# An antibody Fv against a HigA family antidote protein

A leucine at the end of a helix, directly after a proline, marked the centre of this site, with the binder's heavy-chain loops gathered around it. It belonged to a bacterial addiction module antidote protein of the HigA family.

Target: MRKIRRQPTHPGRIIQEDYLKPLSITIKTMAELVGVSRKTMSKIINGKGSVTPDMALRLSRAFDTTPDLWLNLQKNYDLWSAEKVSKEWKKVKPIPIYLLHSNGEINSEQAV

Starting Fv: VH: QVQLQESGPGLVKPSETLSLTCTVSGFSFPIYSDHWVRQAPGKGLEWLGVIYQDGSTSYNTPFTSRLTISVDTSKNQFSLKLSSVTAADTAVYYCARLGIPMTMHWGQGTLVTVSS VL: EIVLTQSPDFQSVTPKEKVTITCRASQSLLSSRHWYQQKPDQSPKLLIKHISQLVSGIPSRFSGSGSGTDFTLTINSLEAEDAATYYCQQLYGTKWTFGQGTKLEIK

Modelled complex:
Amino acid sequence: MRKIRRQPTHPGRIIQEDYLKPLSITIKTMAELVGVSRKTMSKIINGKGSVTPDMALRLSRAFDTTPDLWLNLQKNYDLWSAEKVSKEWKKVKPIPIYLLHSNGEINSEQAV
Amino acid sequence: QVQLQESGPGLVKPSETLSLTCTVSGFSFPIYSDHWVRQAPGKGLEWLGVIYQDGSTSYNTPFTSRLTISVDTSKNQFSLKLSSVTAADTAVYYCARLGIPMTMHWGQGTLVTVSS
Amino acid sequence: EIVLTQSPDFQSVTPKEKVTITCRASQSLLSSRHWYQQKPDQSPKLLIKHISQLVSGIPSRFSGSGSGTDFTLTINSLEAEDAATYYCQQLYGTKWTFGQGTKLEIK
């Protein structure tokens, strides 16, 4: 059975559904509470802006959470997106252990 | 320091209206929503509905036709009315406040028995 | 509509044992999920907020975690005073949803 893969929820949806709506807080009011422009807050809520470390700190103060809650949501979303957009990271090979510990010894013995 | 206390009749006859009031006292946060939850004897918690600071409400689906939640800001109170009650509405009723920063304050609960 | 299903419904446990209670949500929204303890004739008491954040004053033997549709409450070394009923909760939009409850008793 193939593993079912789902896009992680963007932090903006979590903010809107799980934090703003339970208290009837508007995007305008939330932007004022955390000290950012309405445009900045709206981008995050609509999934078009990222929760930066600074925004994570602001949200953690406003909602009495850890900043890690917000950073982990954003990290999971970003990692999933990167995995789906690019294939080049799959071409990177693990570094061979002999290059980390014995580099150069074989070369000096077999110089031609 | 926020305290919530339910009050109202402990006995209600079938087909009548169950009416409860929650009195809020102590320090309160500037942003909150006020909720009613009930628990039938030996059963789990059942969310009934919410009233917001602007007076708007939202009710759990089974209760939309029978439930009214209201607020009286002059008395620091919010209230529950549940019409057309039956024995199935016998429960402990809790009021609760959800505040920022995501704090939860519960009343002590009051038993309401629906019996003739 | 979100439905929360707890497992187990009931468990009889020996002090000092590790207890795990699982809550499964019908939809995979991960952050506004909380755990309550309720002792007989008392109102619910919040233990864990936001999946894993221990509420101030709650003993460190309580912990929470979550992945996908599942989130768990763990009591690492059960004390006699932990005999109670435990509820998971999720907030979504305007609505609160509770699990059906898990009753813990001491052997």

Every structure here was modelled, and every verdict on binding was a prediction drawn from those models rather than a measurement. Binder residues carry H: or L: for the heavy or light chain, target residues have no prefix, and numbering is sequential along each chain.

At the start, the heavy chain covered that leucine, Leu23, along with Pro22, Ile25 and Phe63, while the light chain faced Glu17, Asp18, Tyr19 and the Asp64 loop. Each step mutated the incumbent, the best design so far, and was compared with it.

## The acidic edge and the hydrophobic centre

Step 1, L:Gly93→Met, was expected to hurt. This CDR-L3 glycine had made a backbone-to-backbone hydrogen bond with Glu17, and the variant could not be placed reliably on the target. Glycine allows close approaches and backbone angles that methionine may have prevented.

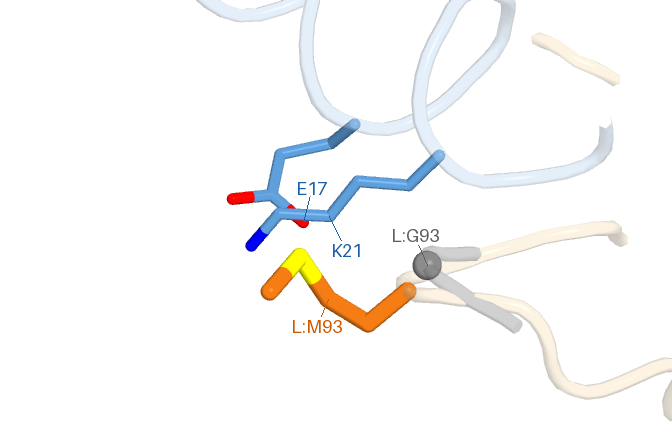
L:Gly93→Met overlaid on the incumbent's pose near Glu17 and Lys21, with the old residue gray, the new one orange and target residues blue. Each close-up shows one of several predicted models, with close polar atoms joined by dashes; the discussion ignores those that don't recur across predictions.

With L:Ser31→Ile in step 2, the modelled interaction got weaker. The CDR-L1 serine had hydrogen-bonded to Asp18. No dependable pose emerged for isoleucine, but trading a hydroxyl for hydrocarbon beside a carboxylate was a plausible cost.

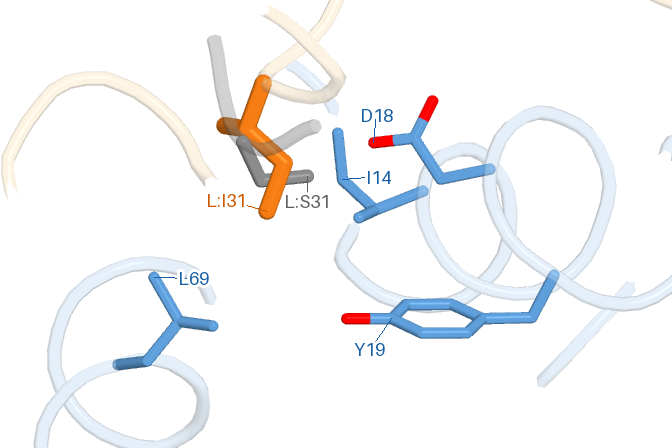
L:Ser31→Ile with Ile14, Asp18, Tyr19 and Leu69.

Step 3 made H:Ile100→Arg, and predicted binding weakened. The isoleucine, in CDR-H3, had rested against Leu23, whereas the arginine variant's position was uncertain. A charged group probably suited this nonpolar patch poorly.

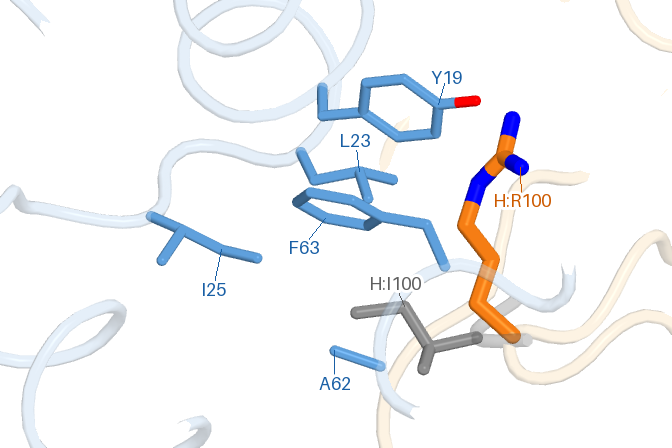
H:Ile100→Arg among Tyr19, Leu23, Ile25, Ala62 and Phe63.

In step 4, H:Leu98→Ile + L:Gly93→Gln was expected to hurt. The pair changed the branching of a CDR-H3 leucine lying on Pro22 and Leu23 and replaced the glycine bonded to Glu17. The resulting model was unreliable, and neither mutation could be blamed alone.

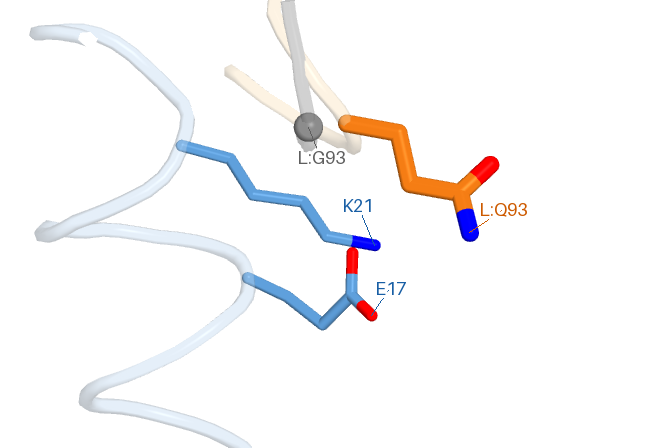
L:Gly93→Gln overlaid on the incumbent's pose beside Glu17 and Lys21.

## The rim and the light chain's polar contacts

Step 5 combined H:Tyr32→Glu + L:Ser28→Glu and weakened the modelled interaction. The CDR-H1 tyrosine had only grazed Leu23, and the CDR-L1 serine had brushed Arg6 and Thr9. Such faint contacts did not explain the loss, and the variant offered no trustworthy pose.

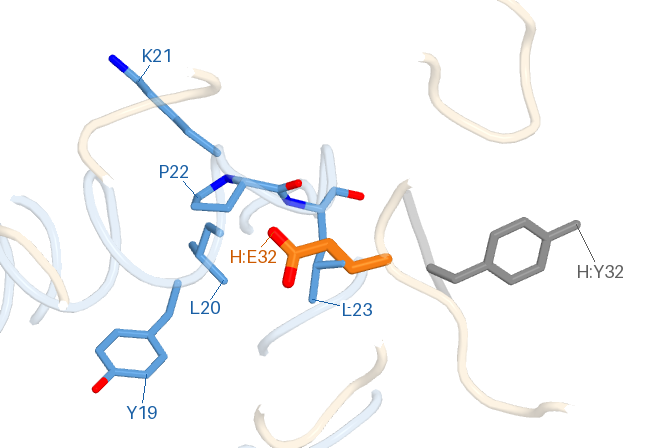
H:Tyr32→Glu overlaid on the incumbent's pose, with the target stretch from Tyr19 to Leu23.

L:Ser32→His, step 6, was expected to hurt binding. This CDR-L1 serine had sat against Asp18. An imidazole ring may have been too bulky there, although the model was too uncertain to show a clash.

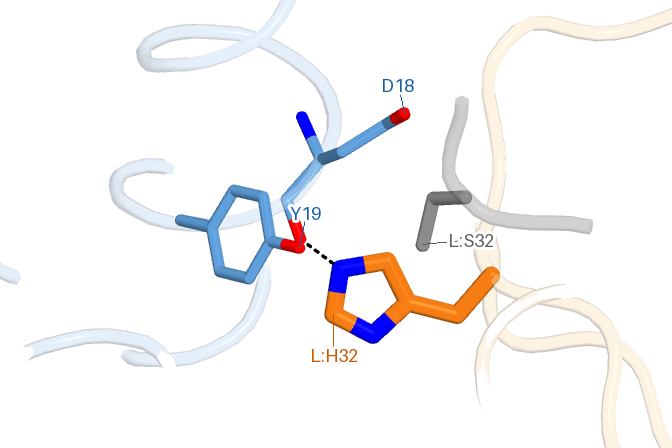
L:Ser32→His next to Asp18 and Tyr19.

Step 7 introduced L:Gly93→Asn, and the modelled interaction got weaker. Without a reliable pose, the fate of the backbone bond to Glu17 was unknown. Asparagine can adopt some of glycine's unusual backbone angles, so this result, alongside those for methionine and glutamine, suggested there was little room for a side chain.

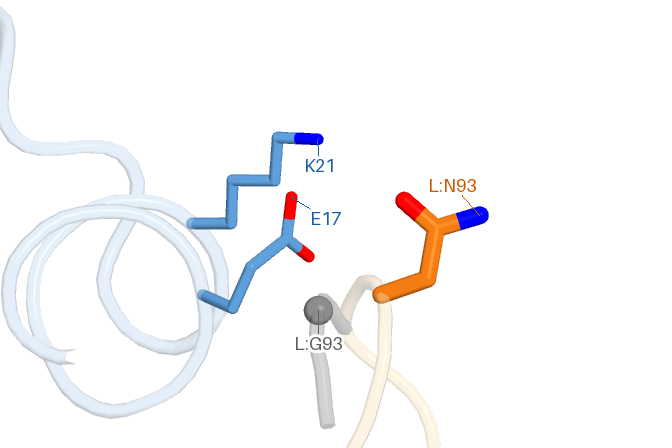
L:Gly93→Asn with Glu17 and Lys21.

Predicted binding fell in step 8, with L:His50→Phe + L:Thr94→Glu. The CDR-L2 histidine had lain against Tyr19 and Thr65 and hydrogen-bonded to Tyr19, while the CDR-L3 threonine had scarcely reached Lys21. The variant's placement was unresolved. Phenylalanine's lack of polar ring atoms could have mattered, as could the new charge near an acidic surface. The starting design remained the incumbent.

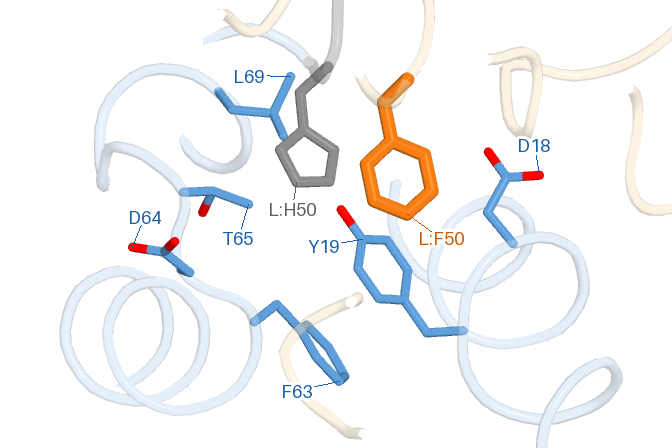
L:His50→Phe amid Asp18, Tyr19, Phe63, Asp64, Thr65 and Leu69.

## The heavy chain around Leu23 and Phe63

Step 9, H:Ile100→Leu, left the modelled interaction essentially unchanged. Leucine kept the Leu23 contact and also reached Ile25 and Phe63, while L:Tyr92 lost its packing against Glu17. The wider reach brought no clear advantage, and isoleucine stayed.

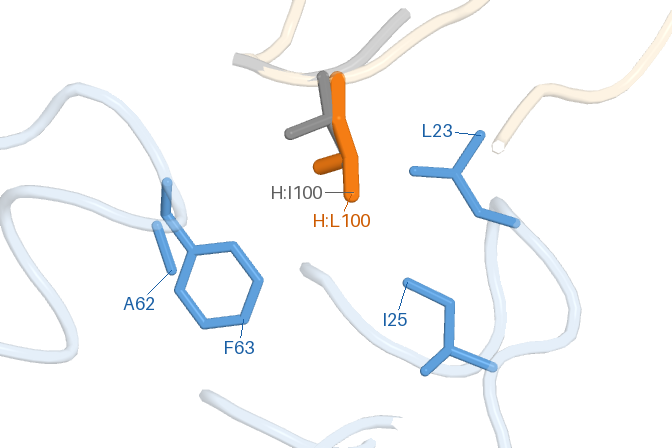
H:Ile100→Leu with Leu23, Ile25, Ala62 and Phe63.

Step 10 paired H:Gly99→Asp + H:Pro101→Arg, and the modelled interaction became far stronger. In CDR-H3, the glycine had made no lasting contact and the aspartate only skimmed Leu23. Arginine lay against Phe63 and Asp64, as proline had. The new contacts appeared elsewhere: H:Ile100 reached Phe63, H:Met102 met Leu23 and L:Ser32 hydrogen-bonded to Asp18, though L:Tyr92 came off Glu17.

Replacing a glycine and a proline may have reshaped the loop, and a positive charge near Asp64 may have contributed, but the credit could not be divided. Both mutations were carried forward.

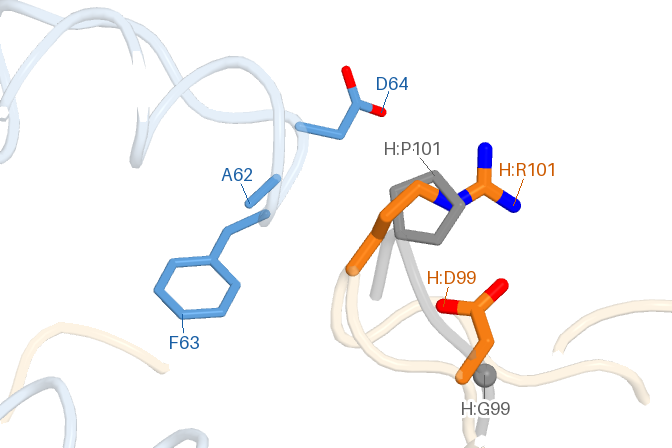
H:Gly99→Asp + H:Pro101→Arg with Ala62, Phe63 and Asp64.

H:Ile31→Val, in step 11, was expected to help. In the incumbent, this CDR-H1 isoleucine had touched Leu23 and Ile25, whereas valine touched Ile25 and Leu33. H:Met102 gained Pro22, and L:Gln53 lost a hydrogen bond to the Asp64 backbone. The shorter side chain perhaps let the heavy chain settle more comfortably on the hydrophobic patch. This variant became the incumbent.

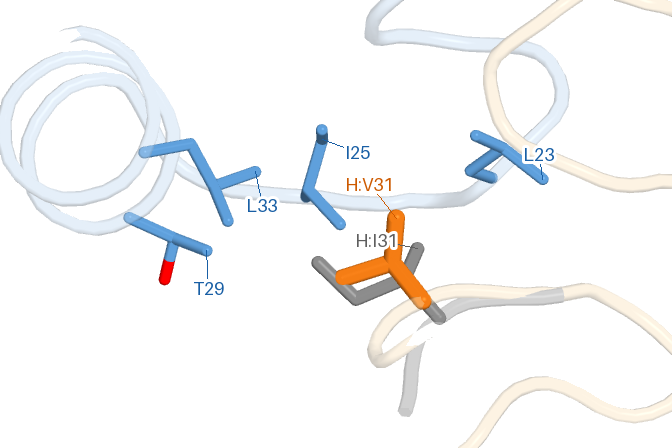
H:Ile31→Val beside Leu23, Ile25, Thr29 and Leu33.

In step 12, H:Arg101→Val weakened the modelled interaction. Valine still met Phe63 and Asp64, so the contacts gave no clear reason. Arginine's length or its charge near Asp64 may have mattered, and it was retained.

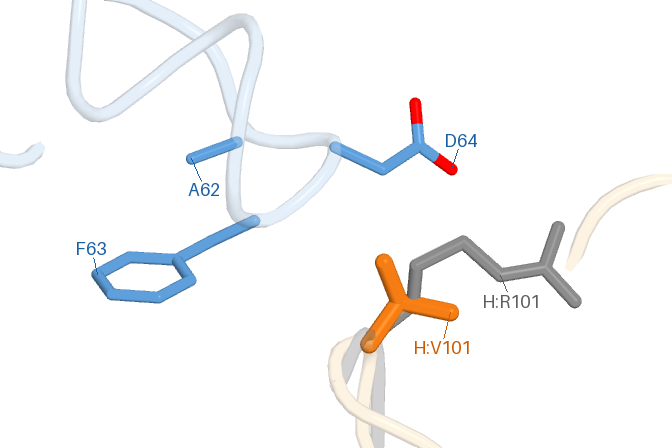
H:Arg101→Val near Ala62, Phe63 and Asp64.

Step 13 brought H:Leu98→Pro, which was expected to hurt. Leucine had covered Pro22 and Leu23, but proline hardly reached Leu23. H:Ser33 lost both its hydrogen bond to the Pro22 backbone and its Leu23 contact, and H:Met102 left Tyr19. A new salt bridge from H:Arg101 to Asp64 did not compensate, nor did contacts of H:Ile100 with Ile25 and L:Gln53 with Leu69. The central packing seemed to matter more, and leucine stayed.

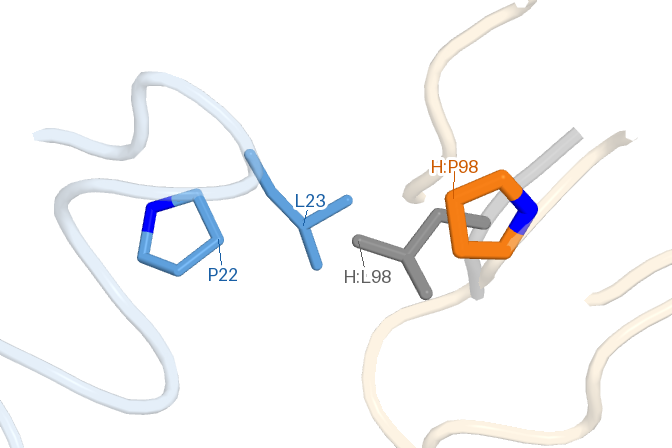
H:Leu98→Pro with Pro22 and Leu23.

With H:Ile100→Tyr in step 14, the modelled interaction got far weaker. Isoleucine had bridged Leu23 and Phe63, while tyrosine lay on Ala62 and Phe63, and H:Val31 picked up Leu23. The large, polar-tipped ring apparently could not occupy the space that suited isoleucine or leucine. The incumbent stood.

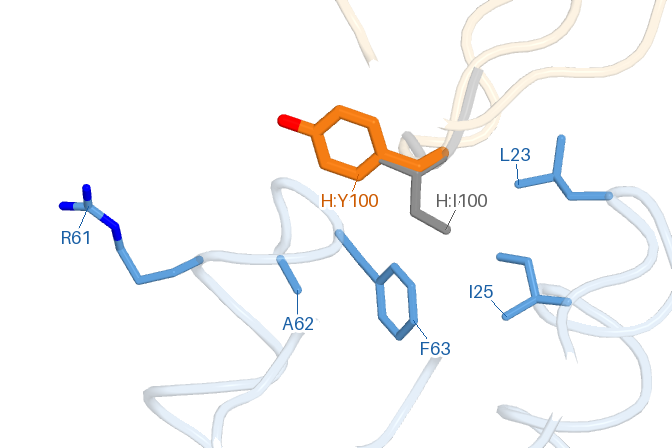
H:Ile100→Tyr among Leu23, Ile25, Arg61, Ala62 and Phe63.

## CDR-L3 at Pro22

Step 15, L:Leu91→Thr, strengthened the modelled interaction. Leucine had pressed against Pro22, and threonine only brushed it, but L:Trp96 now packed there. The smaller residue may have made room for the indole, a favourable partner for a proline ring. The mutation was kept.

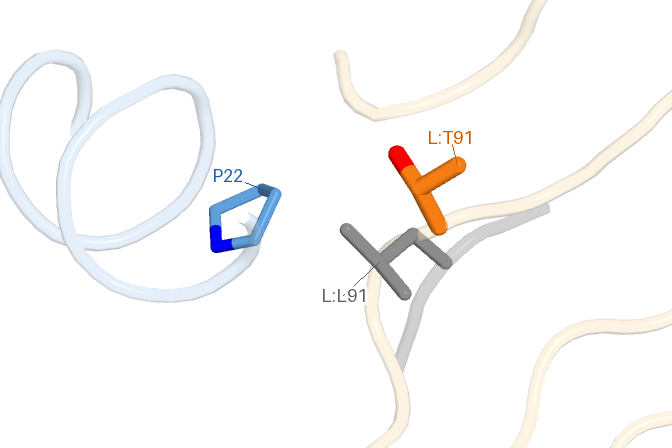
L:Leu91→Thr beside Pro22.

## The whole interface

The best design overall carried H:Ile31→Val + H:Gly99→Asp + H:Pro101→Arg + L:Leu91→Thr. Its interface was modelled with confidence, and its predicted binding was far stronger than that of the start.

Final Fv: VH: QVQLQESGPGLVKPSETLSLTCTVSGFSFPVYSDHWVRQAPGKGLEWLGVIYQDGSTSYNTPFTSRLTISVDTSKNQFSLKLSSVTAADTAVYYCARLDIRMTMHWGQGTLVTVSS VL: EIVLTQSPDFQSVTPKEKVTITCRASQSLLSSRHWYQQKPDQSPKLLIKHISQLVSGIPSRFSGSGSGTDFTLTINSLEAEDAATYYCQQTYGTKWTFGQGTKLEIK

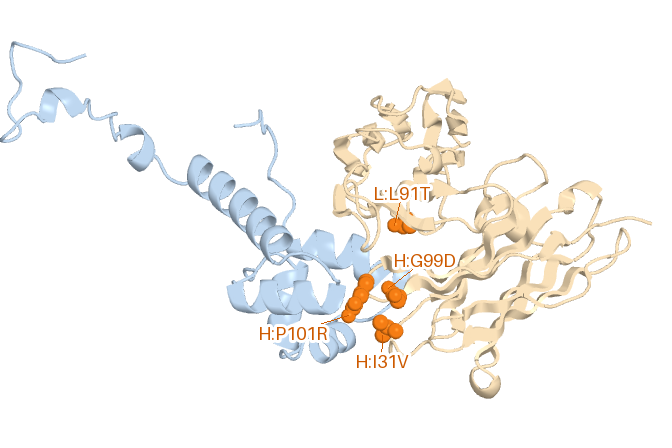
The final complex, with the target pale blue, the binder pale orange and side chains that differ from the start as orange spheres.

The predictions favoured aliphatic side chains over the hydrophobic centre: H:Leu98 and H:Met102 on Pro22 and Leu23, H:Ile100 between Leu23 and Phe63, and a compact H:Val31 on Ile25 and Leu33. Leucine was tolerated in place of H:Ile100. Around this core, they favoured H:Arg101 beside Asp64, accompanied by H:Asp99, and a small L:Thr91 with L:Trp96 against Pro22, whose backbone bonded to H:Ser33.

Along the acidic edge, the models preferred small or polar residues, with L:Ser31 and L:Ser32 bonding to Asp18 and L:His50 to Tyr19, although the histidine was never mutated alone. L:Gly93 outperformed its replacements, even though its Glu17 bond was not among the final contacts.

The predictions argued against bulk at those light-chain serines or that glycine, arginine or tyrosine in place of H:Ile100, valine in place of H:Arg101, and proline in place of H:Leu98.